# Fitting a minibinder to a bacterial hydrolase

The binder covers a mostly helical surface of 2-amino-thiazoline-4-carboxylic acid hydrolase, where aliphatic side chains lie among polar and charged ones. It is a 63-residue minibinder that meets this surface with two helices. Nothing was assayed: every structure and every effect on binding is a model's prediction.

Target: MDSTDVKNIPLFDEIKIQTKVILPILNALRAELGKEKADTLICNALRPHVRDVYHQIGERKSGTPHEKWEQVWDEVRPRIGENVERDFIKNDSNGREYNVKRCRFAEYFKELNEPELGTILMCDFDYYIAEIGDPIVELTRTQTIMEGADHCDFCYRFNKG

Starting binder: MKKKKKEERLAILKRLIKLILDIVIEVIEKGGYPEPHVESALQLGIKIIKQLIKEQFEEIKNE

In silico complex, binder last:
Amino acid sequence: MDSTDVKNIPLFDEIKIQTKVILPILNALRAELGKEKADTLICNALRPHVRDVYHQIGERKSGTPHEKWEQVWDEVRPRIGENVERDFIKNDSNGREYNVKRCRFAEYFKELNEPELGTILMCDFDYYIAEIGDPIVELTRTQTIMEGADHCDFCYRFNKG
Amino acid sequence: MKKKKKEERLAILKRLIKLILDIVIEVIEKGGYPEPHVESALQLGIKIIKQLIKEQFEEIKNE
């Protein structure tokens, strides 16, 4: 029963460490290339990496796409813990809907004035995880706290394969 | 004219790579992080450098 504390570090701690590396680099690139080019470069470098991180978790799971999607979240959600607070609207065999009205990750990146970086490192992975459940699990989310909304509106539809 | 512009872009590229490496090393040395996070920080720096090289080389090549 050896679960190394290092491999189970809260996601927020990992994100803060990553940001301490990324942000000085991004600011240096902005100074040399301009904000638009630098931000695009960071996006192109990091999005495939983040997608791969979560897809690799899915590759270790078994079963139907829906079962894999649930197992990925069973692994990831404890690392998020209470930093994201969900208010469920619907949770049945046809779909799952909830709002997030408090997200401490969003508070962190907004305080840094870097919500776009926060989207790259955090918010986008909800869609990457949903890809593991494709075509059964379909996510629609039209707004996020990270982007300035008062809540994130998660709507999962569980399609028949 | 195009040769001089290529030389300027290469100089900027070299300077940015050194700056990125210096930042990564400084964060690692000052942070006292567990080894998995040191490895993660290095991977991020390398991916950013690779993307920088790709985009700047393509710009140099296309000019």

Residues belong to the binder unless marked as the target's. Each mutant is built on and compared with the running best, initially the starting binder.

## Mutant 1

After E39Y, how well does this binder bind?

Prediction: Probably far better than before. Neither side chain at this second-helix position stays in touch with the target. Elsewhere, V27 gains target K20 and L52 loses target L29, which hardly explains so large a gain. E39Y is carried forward.

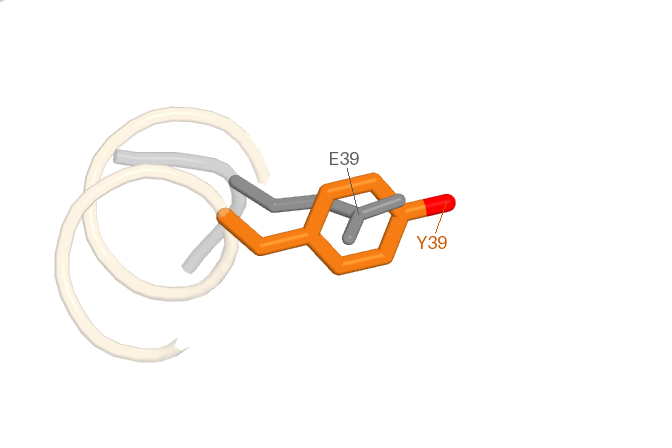
E39Y, with the old side chain gray and the new orange; target residues, otherwise blue, are too distant to appear. Throughout, dashed lines are the polar contacts of just the one model drawn; the discussion ignores those that don't recur across predictions.

## Mutant 2

Does binding get worse or better with P36I, A41T and G45A?

Prediction: Better, most likely. Along the second helix, I36 keeps proline's contact with target I9, T41 rests against target V21, which alanine only grazed, and A45 makes no lasting contact. Fuller packing may help, though no mutation can be singled out. All three join the running best.

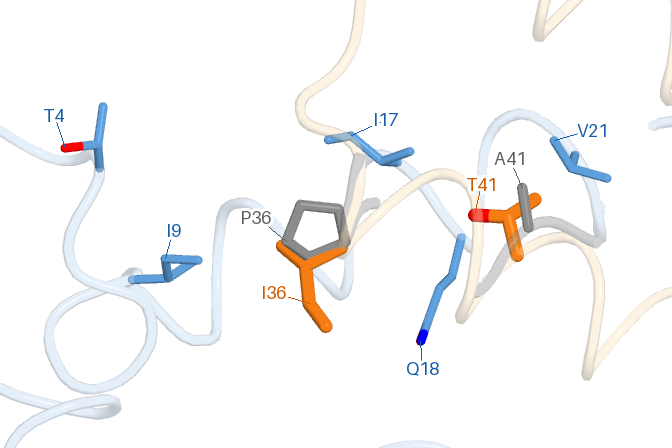
P36I and A41T with target T4, I9, I17, Q18 and V21.

## Mutant 3

Do I12K, R15H and I48V damage the interface?

Prediction: No, binding likely holds. In the first helix, K12 loosens contact with target E32, while H15 replaces arginine's salt bridge to it with a hydrogen bond. The smaller V48 keeps target I42 but loses target I25 and L46. These losses seem tolerable, but the running best stays.

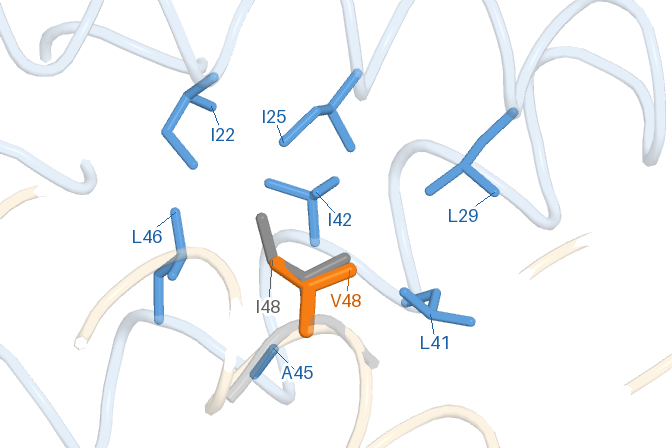
I48V among target residues including I25, I42 and L46.

## Mutant 4

How does I17V look for binding?

Prediction: Unremarkable, with binding about unchanged. Neither residue at this first-helix position consistently meets the target, so removing a methyl group plausibly matters little, despite some shifted contacts elsewhere. The mutation is not kept.

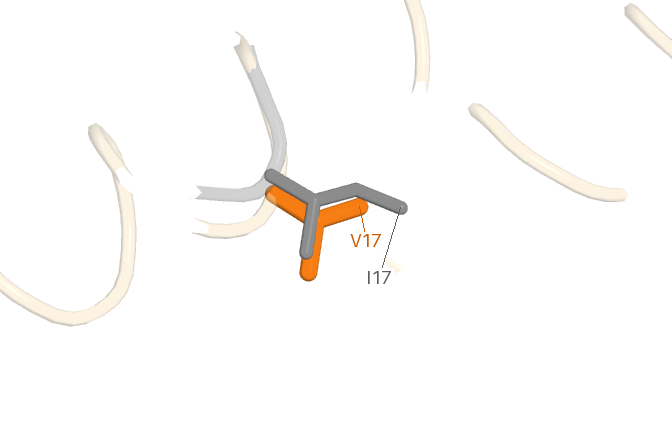
I17V, with no target residue near enough to draw.

## Mutant 5

After I23T, Q43E and E55F, how well does this binder bind?

Prediction: Probably less well than before. I23 lies against target P24 and I25, whereas the smaller, polar threonine meets target V21. E43 still touches target H49. F55 trades target L41 and a hydrogen bond to target N44 for target L33 and K37. Losing either the packing or the bond could be costly, and the mutant is dropped.

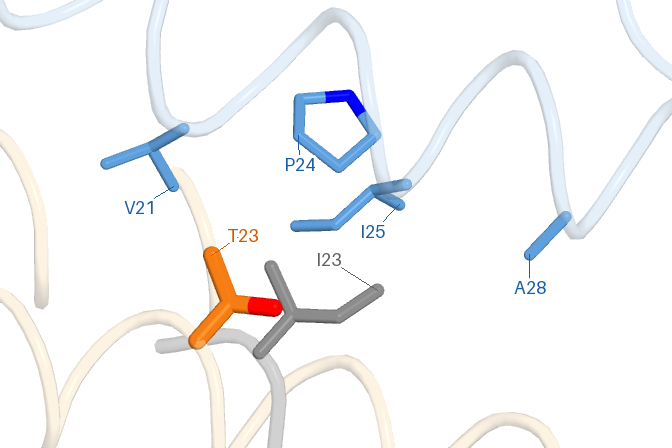
I23T with target V21, P24, I25 and A28.

## Mutant 6

Is binding worse or better with V27E, Y33E and L52D?

Prediction: Far worse, most likely. V27, the loop residue Y33 and L52 cover target V21, I17 and L41, respectively. The mutant cannot be placed reliably, so its contacts are unknown, but carboxylates would probably pay heavily for shedding water against these hydrophobic partners. The running best stands.

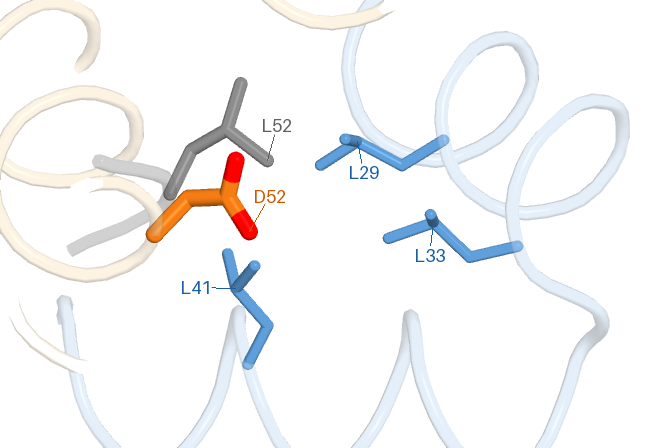
L52D with target L29, L33 and L41.

## Mutant 7

Would L16M, I23K and I48L damage the interface?

Prediction: Yes, binding likely suffers greatly. M16 keeps target L29 but exchanges target E32 and L33 for A28. K23 loses target I25 and brings charge to a nonpolar patch. L48 holds target I25 but loses target I42 and L46. Any of these could contribute, and none is kept.

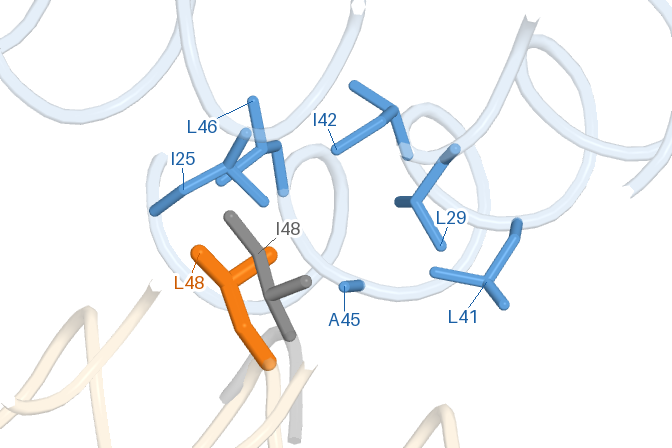
I48L among target residues including I25, I42 and L46.

## Mutant 8

How does R15V look for binding?

Prediction: Very poor; binding deteriorates sharply. R15 forms a salt bridge with target E32, and with valine no dependable binding position emerges. Since the hydrogen-bonding histidine of mutant 3 is tolerated, target E32 seems to need a polar partner here. R15 stays.

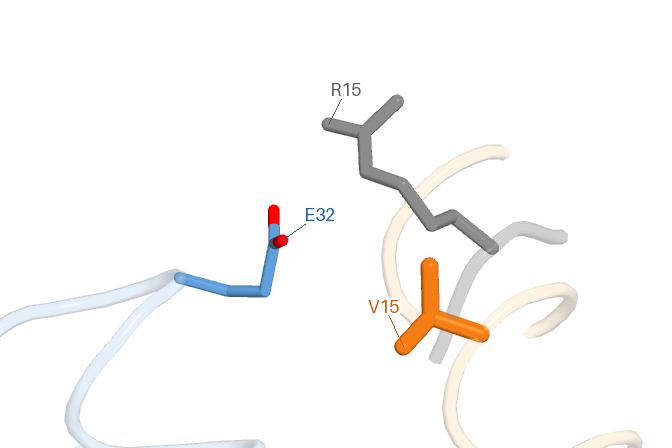
R15V beside target E32.

## Mutant 9

After I36F, Q51M and E59G, how well does this binder bind?

Prediction: Probably about as well as before. F36 keeps target I9 and adds target E14. M51 spans target L41, N44 and A45 just as glutamine does, and G59 gives up only a glancing touch on target K37. The interface changes little, and the running best is retained.

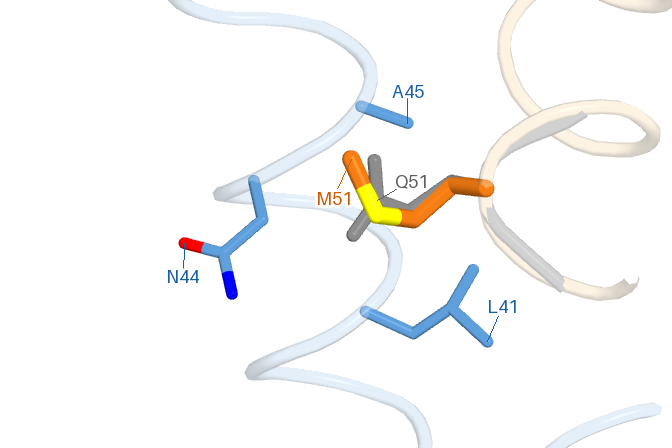
Q51M with target L41, N44 and A45.

## Mutant 10

Does binding get worse or better with L44F, L52Q and Q56N?

Prediction: Much worse, most likely. L44 nestles among target Q18, I22, L46 and H49, L52 covers target L41, and Q56 just brushes target L33. The mutant's placement is too uncertain to give contacts. A ring may crowd position 44, and glutamine may weaken hydrophobic packing at 52. All three are discarded.

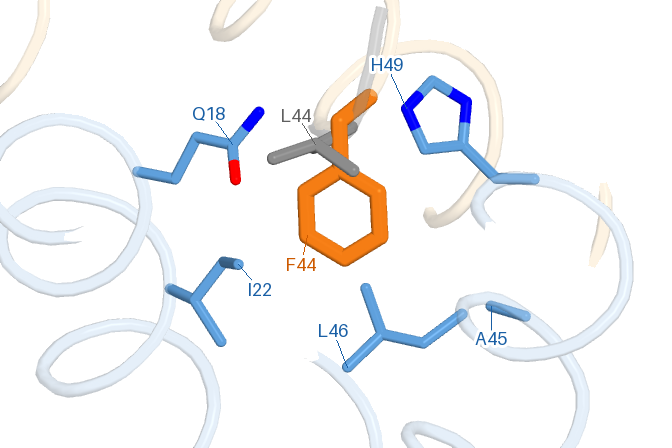
L44F with target Q18, I22, A45, L46 and H49.

## Mutant 11

Do L19P, I20V and H37R damage the interface?

Prediction: Yes, binding likely suffers badly. P19 loses a faint contact with target A28, and proline may distort the first helix. V20 still meets target I25. Where H37 leans on target E14 and I17, R37 forms a salt bridge with target E14, hydrogen-bonds to the backbone of target V6 and touches target I9. It also nears the like charge of target R79. Distortion or repulsion may outweigh the new bonds, and nothing is carried forward.

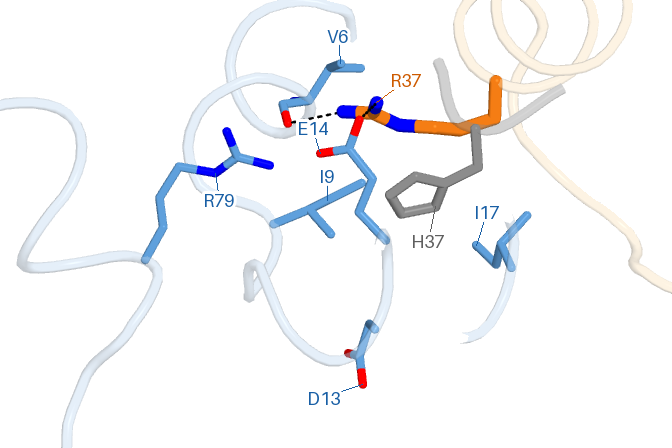
H37R with target V6, I9, D13, E14, I17 and R79.

## Mutant 12

How do I20M, T41F and E55L look for binding?

Prediction: Very poor; binding deteriorates markedly. M20 retains target I25, and F41 reaches target I17 as well as V21. L55 loses the hydrogen bond to target N44 and only skims target L33 and L41. That bond also vanishes in mutant 5, though crowding at 41 is another possible cause. The running best is unchanged.

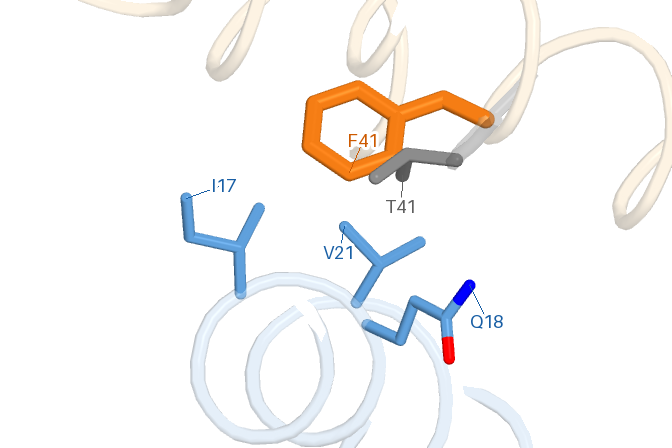
T41F with target I17, Q18 and V21.

## Mutant 13

After R15K, L16H and L19Y, how well does this binder bind?

Prediction: Probably far less well than before. K15 preserves the salt bridge to target E32, H16 keeps target L29 and E32 but loses target L33, and Y19 meets target A28 more fully. These contacts explain little, although histidine may suit the target's leucines poorly. The mutant is set aside.

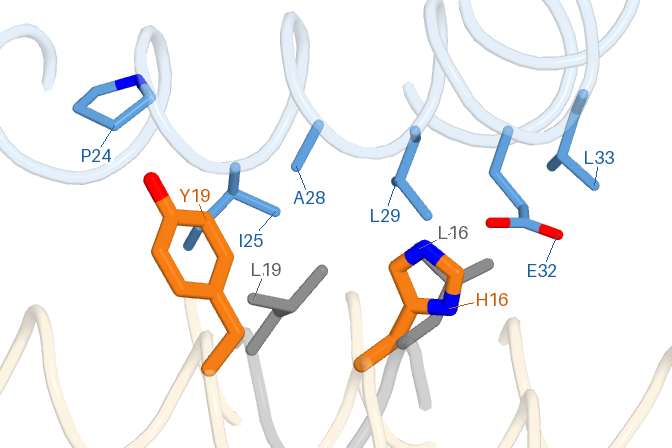
L16H and L19Y with target residues including A28, L29, E32 and L33.

## Mutant 14

Is binding worse or better with I12L, S40I and L44I?

Prediction: Better, most likely. I40 trades serine's hydrogen bond to target Q18 for packing across target V6, E14, I17 and Q18. I44 keeps target Q18 and I22 while exchanging target L46 and H49 for V21. L12 leaves target E32 and grazes target L33. Elsewhere, E35 and Y39 reach target M1. Broader nonpolar coverage at 40 plausibly helps, but its effect is not isolated. This becomes the running best.

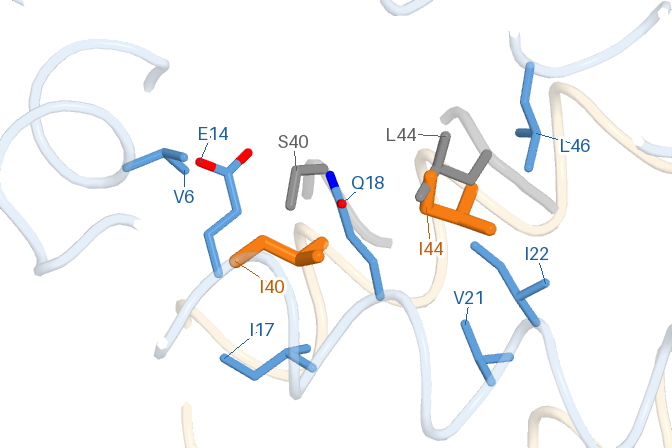
S40I and L44I with target residues including V6, E14, I17, Q18, V21 and I22.

## Mutant 15

Would I20P, I23V and I48E damage the interface?

Prediction: Yes, binding likely suffers severely. All three isoleucines touch target I25, and the mutant has no trustworthy bound arrangement. Proline may disrupt the first helix, valine shortens the reach of position 23, and glutamate would put charge against target I25 and I42. None is adopted.

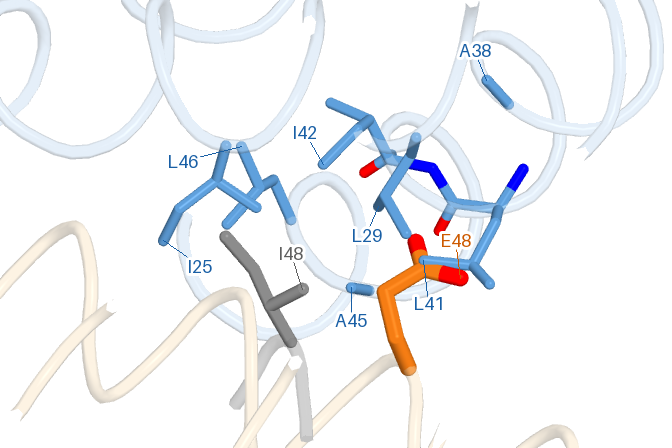
I48E laid onto the earlier design's pose, with target residues including I25, I42 and L46.

## Mutant 16

How do K30E, H37E and K47V look for binding?

Prediction: Unremarkable, with binding essentially unchanged. Position 30 has no persistent partner either way, E37 touches target I17 as histidine does, and V47 keeps target H49 while adding target A45. The original side chains seem dispensable here, and the running best remains.

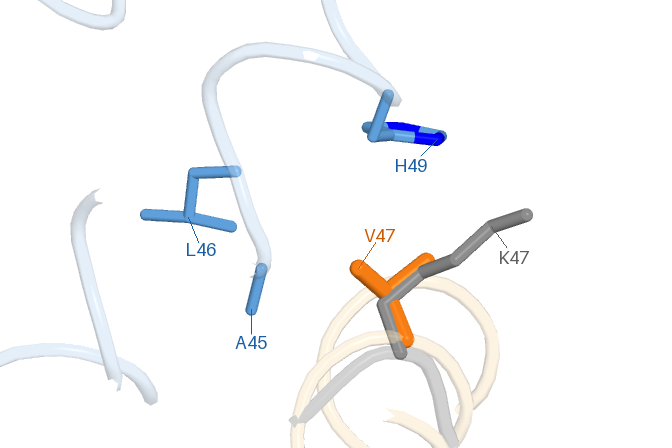
K47V with target A45, L46 and H49.

## What this target wants

Mutant 14 is the overall best, with a confidently modelled interface and far better predicted binding than the start. It carries I12L, P36I, E39Y, S40I, A41T, L44I and G45A.

Final binder: MKKKKKEERLALLKRLIKLILDIVIEVIEKGGYPEIHVYITLQIAIKIIKQLIKEQFEEIKNE

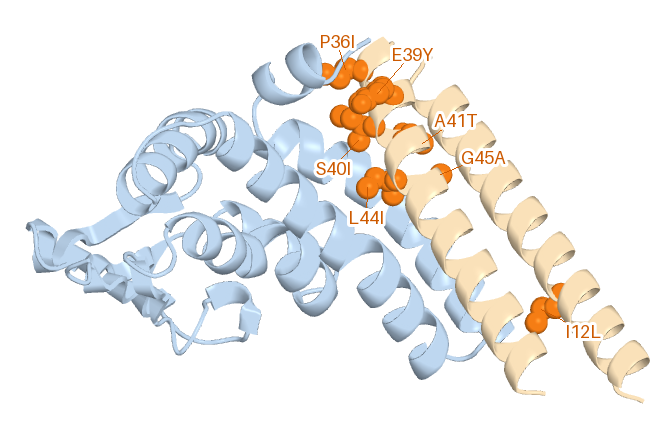
The final complex, with the target pale blue, the binder pale orange and side chains that differ from the start as orange spheres.

The predictions favor an aliphatic center: I20, I23 and I48 around target I25, with V27 and I44 on target V21 and I40 across target V6, E14, I17 and Q18. L16 and L52 extend this cover to target L33 and L41. They also favor a polar partner for target E32 at position 15 and, less certainly, E55 bonded to target N44 and a compact residue such as threonine at 41. Tyrosine at 39 is strongly favored over glutamate, for reasons the contacts leave unclear.

The predictions disfavor losing the polar contact at 15. On the evidence of combined mutations only, they also disfavor prolines within the first helix, polar or charged replacements on the hydrophobic face, and bulky rings at 41 or 44.